Biochemist: How does the starting nanobody sit on its target, the tRNA-specific adenosine deaminase from Alphaproteobacteria?

The target is: MNDSKISQTPPNTEAHTTPMQRALVEAKAAAARGEVPVGAVITNPKGYVIAANGNRIIEYADPTAHAEILVIREATSVLQNERLVGCNLYVTLEPCPMCAGAISLARIKRLYYGAADEKAGGADHGVRLFSHPSCHHRPEVYGGIEEFACATILRDFFAVKRQS

The starting design is: DVQLVESGGGLVQPGGSLRLSCAASGFTFDNAVESWFRQAPGKEREFIGAISQRHGTTYYADSEKGRFTISRDNSKNTLYLQMNSLRPEDTAVYYCAAFIFYYYSPRNYELYWGQGTLVTVSS

Computed backbone of the complex, before any changes:
């Protein structure tokens, strides 16, 4: 008898663009604005994209204008709700501690991130906010989503040259 | 202390060329990205391009059509912007900037700005 395997991957769109691929588009757009190239997307419970943005720290002169913060604000406006219950957030780089806190406040159901930030992250690395006793709400967390593509855009921003 | 000082701005005719310099001091770290931005009167600050100090790789805004070239002279710790085929819409204050990254983390950096140098393109 076959055992069925339940997929935990994000919903796929009919336009051949996954939510993480859309977040990568936003990361590339951020690089083209001279921002550190991080992009993020929020999907509603049915898997449709309701917010997409990239870093705008320089553009807004705002140190908190991270991609995650911007898509949370956009999604709450679209849904007219300060809570994003059942929504999923996709981000190309592991959220920092500030954004991990915002994700918890927004009641995001699932967090998907691409590249890890081992030193300054807030989810699986660094302060690991969701493991703290003070963290009231924690999303399900899935790292490594399209990890090579996400890491590549960051590497291309900093450019890796073995013999320079 | 990190300092960035732009120079080389001035008045230039349309179709002309100009090279801007940004003398940098106070950092010699591998993990820096140096950038050029500009701001025209009444407009938002606009990214031109960047060069990674550690790797020497350049990239440019999508809107840049190959008229501008970024380079560095490591012996002088100086960033350059070569601007060719200048147009009146290139009139702006030009800024250099430096992202100095710590702990090999893309989110852990300091951002420094120069004071700017004015470029005016008019007949």
């Amino acid at each position: 008898m076959n055992d069925s395997k339940i997929s935990q991957t994000p919903p796929n769109t009919e336009a051949h663009t996954t939510p993480m691929q859309r977040a990568l588009v936003e990361a590339k757009a951020a690089a083209a604005r001279g921002e550190v190239p991080v992009g993020a997307v929020i999907t509603n419970p049915k898997g449709y994209v309701i917010a997409a943005n990239g870093n705008r720290i320089i553009e807004y002169a705002d140190p908190t204008a991270h991609a995650e913060i911007l898509v949370i604000r956009e999604a709450t406006s679209v849904l007219q709700n300060e809570r994003l219950v059942g929504c999923n957030l996709y981000v190309t780089l592991e959220p920092c501690p500030m954004c991990a806190g915002a994700i918890s406040l927004a009641r995001i159901k699932r967090l998907y991130y691409g590249a890890a930030d081992e030193k300054a992250g807030g989810a699986d690395h660094g302060v690991r906010l969701f493991s703290h006793p003070s963290c009231h709400h924690r999303p399900e967390v899935y790292g490594g989503i399209e990890e090579f593509a996400c890491a590549t855009i960051l590497r291309d921003f900093f450019a890796v040259k073995r013999q320079s | 202390d990190v300092q960035l000082v732009e120079s080389g701005g001035g008045l230039v005719q349309p179709g002309g060329s100009l090279r801007l310099s940004c003398a940098a001091s106070g950092f010699t770290f591998d993990n820096a990205v140096e950038s050029w931005f500009r701001q025209a009167p009444g407009k938002e600050r606009e990214f031109i391009g960047a060069i990674s100090q550690r790797h020497g790789t350049t990239y440019y805004a999508d809107s840049e059509k190959g008229r501008f070239t970024i380079s560095r002279d490591n012996s002088k710790n100086t960033l350059y912007l070569q601007m060719n085929s200048l147009r009146p819409e290139d009139t702006a204050v030009y800024y250099c900037a430096a992202f100095i990254f710590y702990y090999y983390s893309p989110r852990n950096y300091e951002l420094y700005w120069g004071q700017g140098t004015l470029v005016t393109v008019s007949s």

Structural biologist: The structures are computed rather than measured, as is every verdict on whether a mutation strengthens, weakens or maintains binding. Numbering runs sequentially along each chain, not by an antibody scheme.

In the binder's CDR3, Arg107 reaches target His66 and Glu68, Ser105 hydrogen-bonds to target Asp117, and Phe99 rests on target Val36 and Ile58. CDR1 and CDR2 meet the target's stretch from Phe157 to Val160, while framework side chains cover its Ile58 and Ala32 to Gly34.

Biochemist: What happens on mutating the binder's arginine 107 to lysine?

Structural biologist: Predicted affinity decreases. Arginine forms a salt bridge with target Glu68 and hydrogen-bonds to His66 and the backbone of Leu93 and Glu94. Lysine keeps the bridge and touches target Leu93 and Cys96, but loses those hydrogen bonds. Charge alone apparently cannot replace arginine's broad, hydrogen-donating guanidinium group. The start remains the working design.

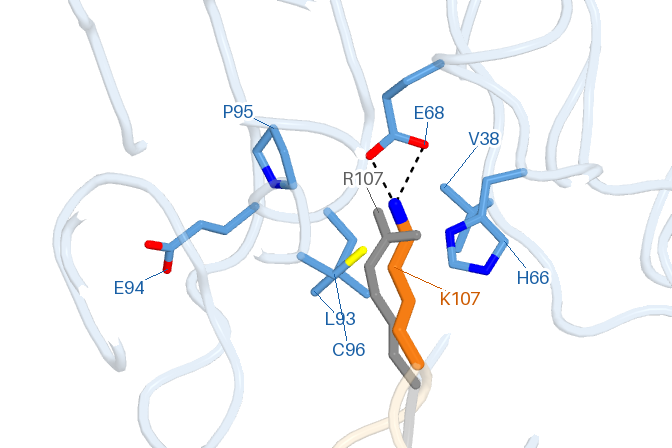
Arginine 107 (gray) to lysine (orange), with target residues including His66, Glu68, Leu93 and Glu94 in blue. In every panel, a dashed line is a polar contact in that particular model; the discussion ignores those that don't recur across predictions.

Biochemist: And phenylalanine 99 to valine, also in CDR3?

Structural biologist: That is a large predicted loss. The ring lies against target Val36 and Ile58, and valine may be too short to cover this hydrophobic patch. The variant cannot be placed reliably on the target, so its own contacts are unknown.

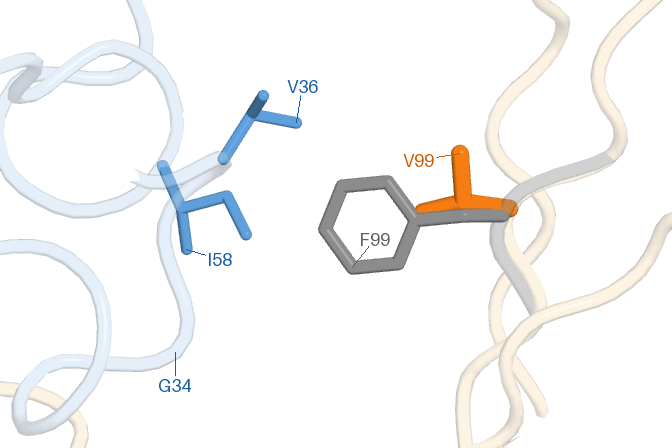
Phenylalanine 99 to valine, overlaid on the earlier design's pose, with target Gly34, Val36 and Ile58.

Biochemist: What about tyrosine 59 to methionine, in CDR2?

Structural biologist: It is predicted to be tolerated, ranking about the same. Both side chains contact target Ala31 and Phe157, suggesting that a flexible hydrophobic chain can stand in for the ring here. The working design keeps tyrosine.

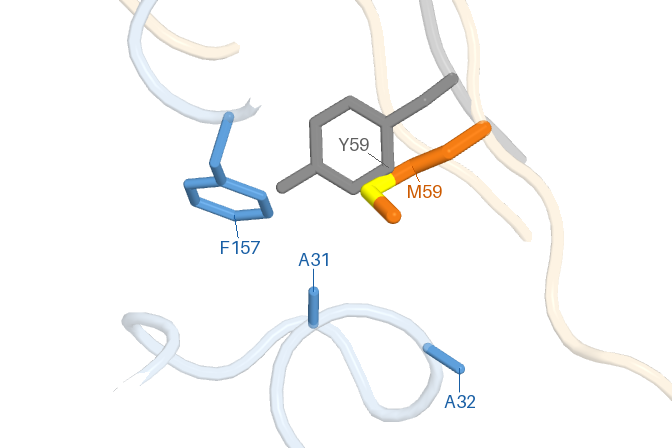
Tyrosine 59 to methionine, beside target Ala31, Ala32 and Phe157.

Biochemist: How does serine 52 to tyrosine fare in that loop?

Structural biologist: It ranks lower. Serine hydrogen-bonds to the backbone of target Phe158, whereas tyrosine only grazes Phe157 and Phe158. Binder Val33 also loses target Phe158, and binder Tyr59 loses target Phe157, so the bulky ring may be pushing its neighbours away.

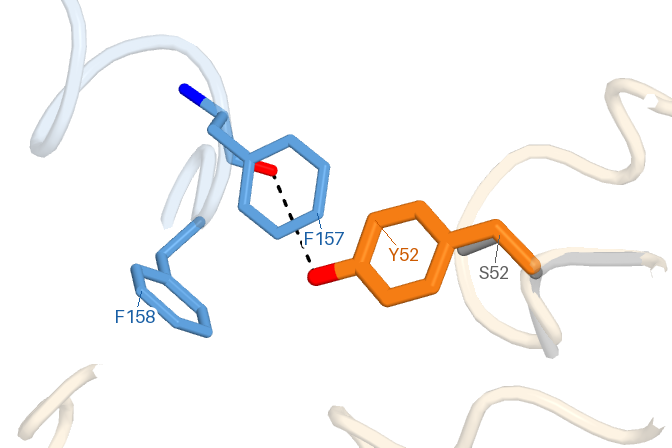
Serine 52 to tyrosine, with the old binder overlaid on the new pose near target Phe157 and Phe158.

Biochemist: In CDR3, what does phenylalanine 101 to methionine do?

Structural biologist: Predicted affinity is essentially unchanged. Methionine keeps the contact with target Phe158 and exchanges Val36 for Val160, plausibly an even hydrophobic trade. Phenylalanine stays.

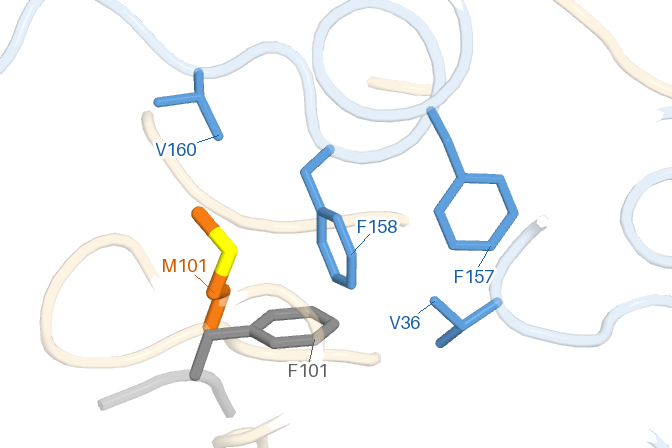
Phenylalanine 101 to methionine, among target Val36, Phe157, Phe158 and Val160.

Biochemist: And tyrosine 103 to aspartate?

Structural biologist: This is predicted to be advantageous, and it becomes the working design. Both residues lie against target Lys119. A negative charge near that lysine could help, but no salt bridge appears, so the contacts alone do not explain the gain.

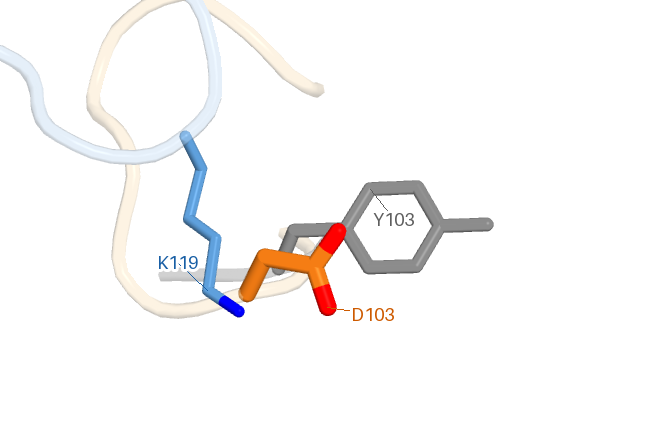
Tyrosine 103 to aspartate, next to target Lys119.

Biochemist: With Asp103 in the binder, what comes of serine 52 to tyrosine?

Structural biologist: Predicted affinity is much lower. The ring now settles against target Phe157 and Phe158, but serine's hydrogen bond to the Phe158 backbone is again missing. Aromatic contact seems a poor substitute for the small polar residue's fit.

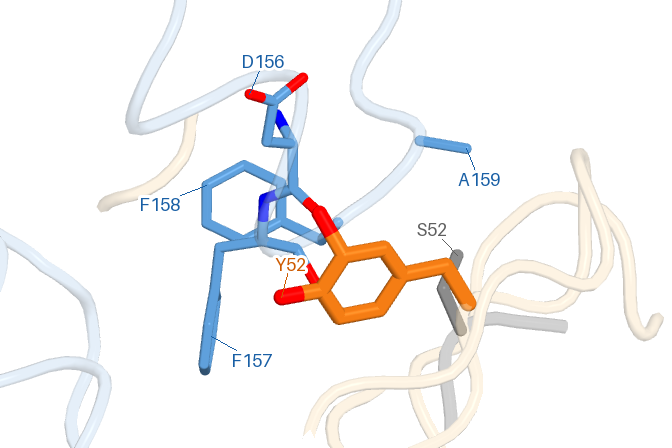
Serine 52 to tyrosine, alongside target Asp156 through Ala159.

Biochemist: What about serine 105 to arginine, in CDR3?

Structural biologist: It is predicted to be severely damaging. The hydrogen bond to target Asp117 disappears, and arginine lies against target Lys119, which binder Asp103 no longer touches. Binder Arg54 picks up target Lys161, evidently without compensating. Both bulk and a positive charge beside lysine may be at fault.

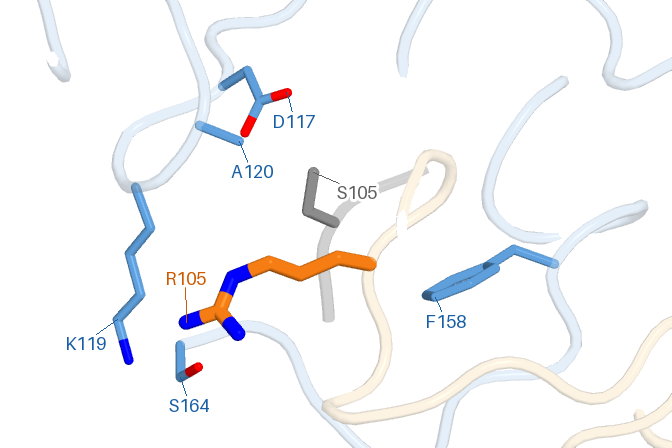
Serine 105 to arginine, with target Asp117, Lys119, Ala120 and Phe158.

Biochemist: How does serine 52 to leucine compare with the working design?

Structural biologist: It is a predicted loss. Leucine touches target Asp156 and Phe157, but its side chain cannot hydrogen-bond to the Phe158 backbone, and binder His55 loses target Ala159. The difficulty at this position seems to extend beyond aromatic rings.

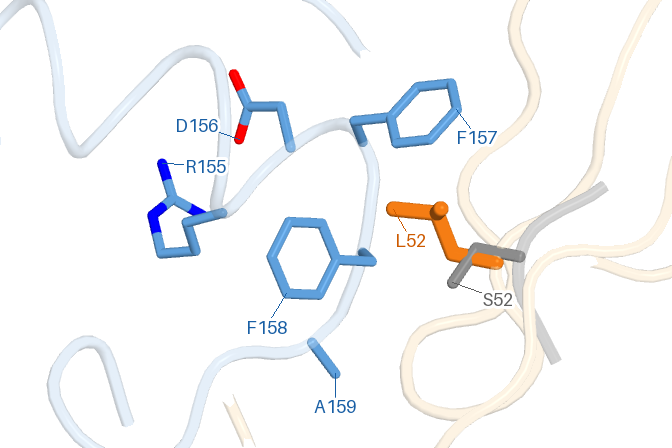
Serine 52 to leucine, beside target Arg155 through Ala159.

Biochemist: And tyrosine 104 to aspartate, in CDR3?

Structural biologist: Predicted affinity increases. Tyrosine has no consistent partner, whereas aspartate forms salt bridges with target Lys119 and Arg162. Matching this basic patch probably outweighs the lost contact between binder Phe101 and target Val36. The working design now carries Asp103 and Asp104.

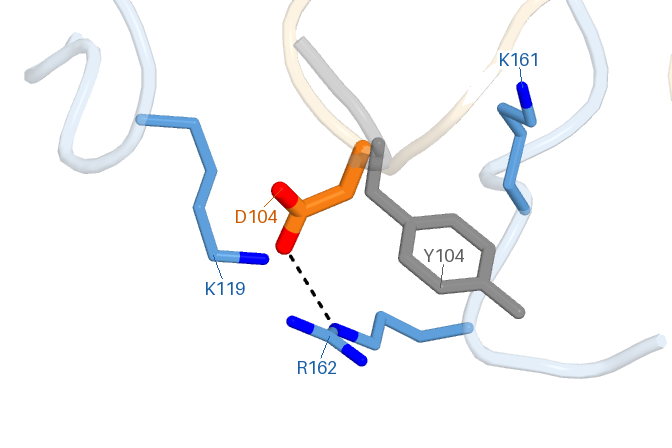
Tyrosine 104 to aspartate, with target Lys119, Lys161 and Arg162.

Biochemist: What follows from changing that aspartate 104 to tryptophan?

Structural biologist: The design ranks lower. Tryptophan reaches target Val160 but gives up the bridges to Lys119 and Arg162. Binder Arg107 also loses a salt bridge it has been making with target Asp117, while gaining a hydrogen bond to the target's Leu93 backbone. Charge appears more useful than a large ring here, and aspartate stays.

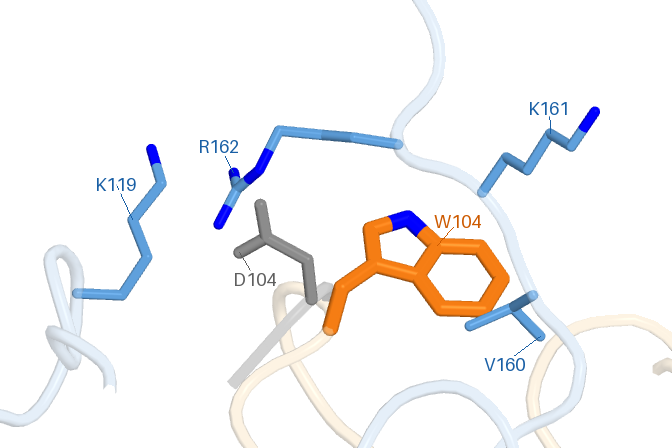
Aspartate 104 to tryptophan, near target Lys119, Val160, Lys161 and Arg162.

Biochemist: In CDR2, what about arginine 54 to lysine?

Structural biologist: The two rank about level, so arginine is kept. Either touches target Ala159, and exchanging one long, positive side chain for another seems to alter little.

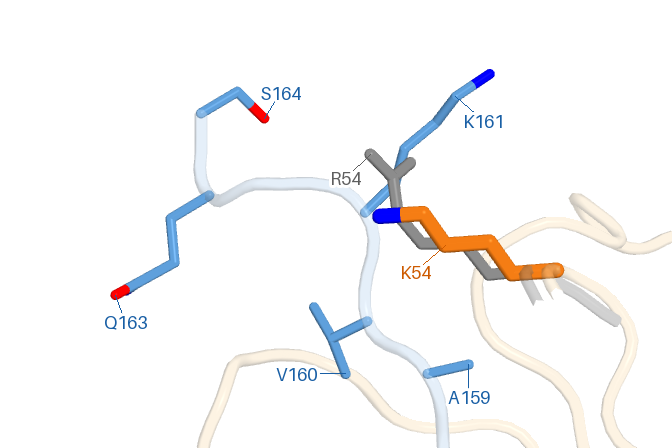
Arginine 54 to lysine, with target Ala159, Val160 and Lys161.

Biochemist: How does phenylalanine 101 to methionine fare alongside Asp103 and Asp104?

Structural biologist: Here it is a large predicted loss. Both residues contact target Phe158, but binder Asp104 loses its bridge to target Lys119, while binder Arg107 gains packing against target His66. Methionine also lacks the target Val160 contact it makes in the starting background. Perhaps the ring now helps position the acidic loop; tolerance in one design need not transfer to another.

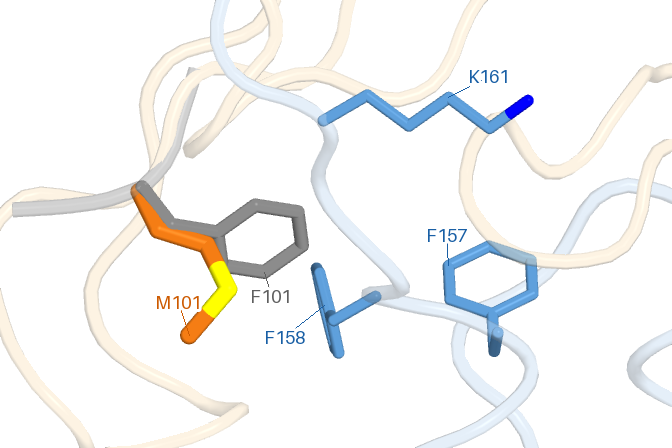
Phenylalanine 101 to methionine, near target Phe157, Phe158 and Lys161.

Biochemist: And arginine 54 to serine?

Structural biologist: That ranks higher, and Ser54 joins the working design. Serine touches target Ala159 just as arginine does, so the contacts offer no explanation. Since lysine makes no difference, shedding length or positive charge near target Lys161 may be what helps.

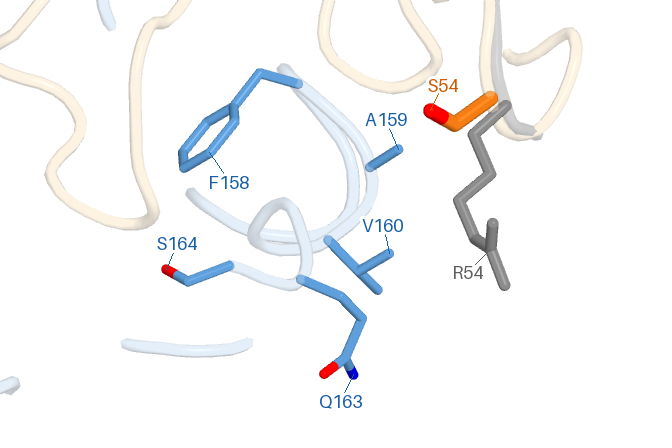
Arginine 54 to serine, with target Phe158, Ala159 and Val160.

Biochemist: With Ser54 in the binder, what does serine 52 to tyrosine do?

Structural biologist: Predicted affinity decreases. Serine now only brushes target Asp156, Phe157 and Phe158, while tyrosine presses against the first two. Binder Tyr59 gains target Ala32 but loses both its Phe157 contact and a hydrogen bond to the Asp156 backbone. Serine is favored even without its own hydrogen bond, which suggests that its small size matters.

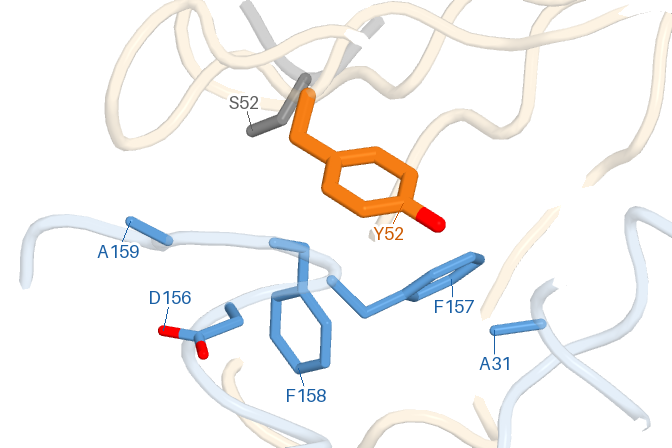
Serine 52 to tyrosine, with target Ala31 and Asp156 through Ala159.

Biochemist: What about histidine 55 to aspartate, also in CDR2?

Structural biologist: It is predicted to be damaging. Histidine rests against target Ala159 and Val160, whereas aspartate only skims Ala159. A short, charged side chain probably suits this nonpolar surface poorly.

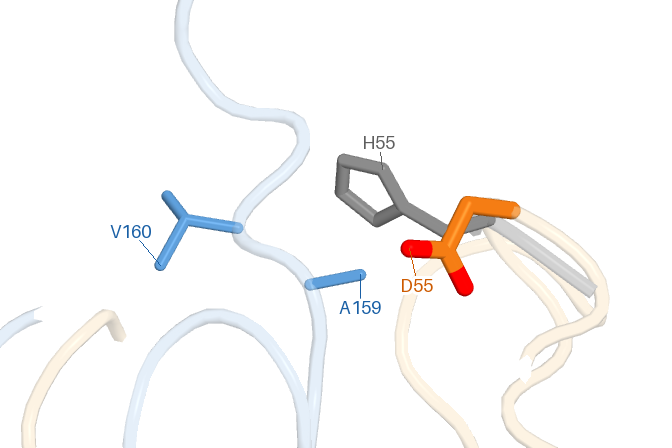
Histidine 55 to aspartate, beside target Ala159 and Val160.

Biochemist: And histidine 55 to tryptophan?

Structural biologist: That design ranks far lower. Tryptophan finds no lasting contact to replace those with target Ala159 and Val160, and binder Tyr59 loses its hold on target Phe157 and the Asp156 backbone. The larger ring may not fit where histidine does, unsettling the loop.

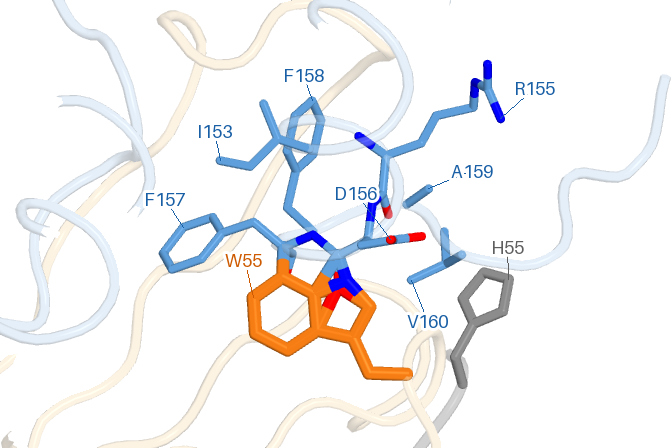
Histidine 55 to tryptophan, with target Ile153 and Arg155 through Val160.

Biochemist: In CDR3, how does serine 105 to leucine fare?

Structural biologist: Predicted affinity decreases sharply. Leucine trades the hydrogen bond to target Asp117 for contact with Lys119. Binder Asp103 and Asp104 both lose that lysine, with Asp104 bridging to target Arg162 instead, and binder Pro106 loses target Leu154. Binder Ser52 gains a hydrogen bond to the target's Asp156 backbone and binder Phe101 regains target Val36, apparently to little effect. Since arginine also does badly, bulk and the lost Asp117 bond are likelier causes than charge.

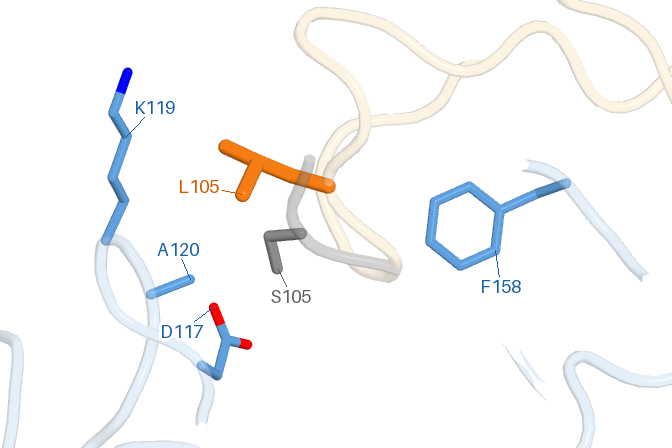
Serine 105 to leucine, with target Asp117, Lys119, Ala120 and Phe158.

Biochemist: Which design ranks highest overall?

Structural biologist: The one combining tyrosine 103 to aspartate, tyrosine 104 to aspartate and arginine 54 to serine. Its predicted affinity is far higher than the starting design's, and its interface is modelled with confidence.

Its sequence is: DVQLVESGGGLVQPGGSLRLSCAASGFTFDNAVESWFRQAPGKEREFIGAISQSHGTTYYADSEKGRFTISRDNSKNTLYLQMNSLRPEDTAVYYCAAFIFYDDSPRNYELYWGQGTLVTVSS

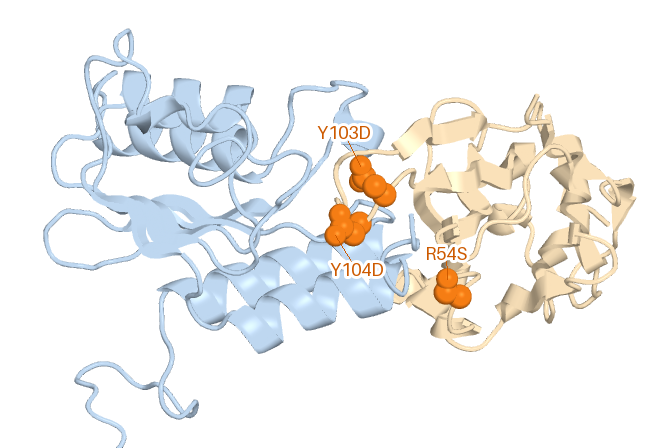
The whole final complex, with the target pale blue, the binder pale orange and the binder's changed side chains, Ser54, Asp103 and Asp104, as orange spheres.

Biochemist: So what does this target want from a binder?

Structural biologist: The predictions favor a CDR3 with precise polar contacts: arginine at 107 for target His66, Glu68 and Asp117, serine at 105 for target Asp117, and aspartates at 103 and 104 beside target Lys119. They also favor phenylalanines at 99 and 101, over the target's hydrophobic Val36, Ile58, Phe157 and Phe158. Binder Val33, Phe37, Phe47, Pro106, Tyr109, Leu111 and Trp113 add further packing, though no mutation here tests them.

In CDR2, they favor small serines at 52 and 54, histidine at 55 against target Ala159 and Val160, and tyrosine at 59 against target Ala31 and Phe157, where methionine is tolerated in the starting design.

They argue against bulk at binder positions 52 and 105, valine at 99, lysine at 107, large aromatics at 104, and aspartate or tryptophan at 55. Methionine at 101 is also disfavored once the aspartates at 103 and 104 are in place.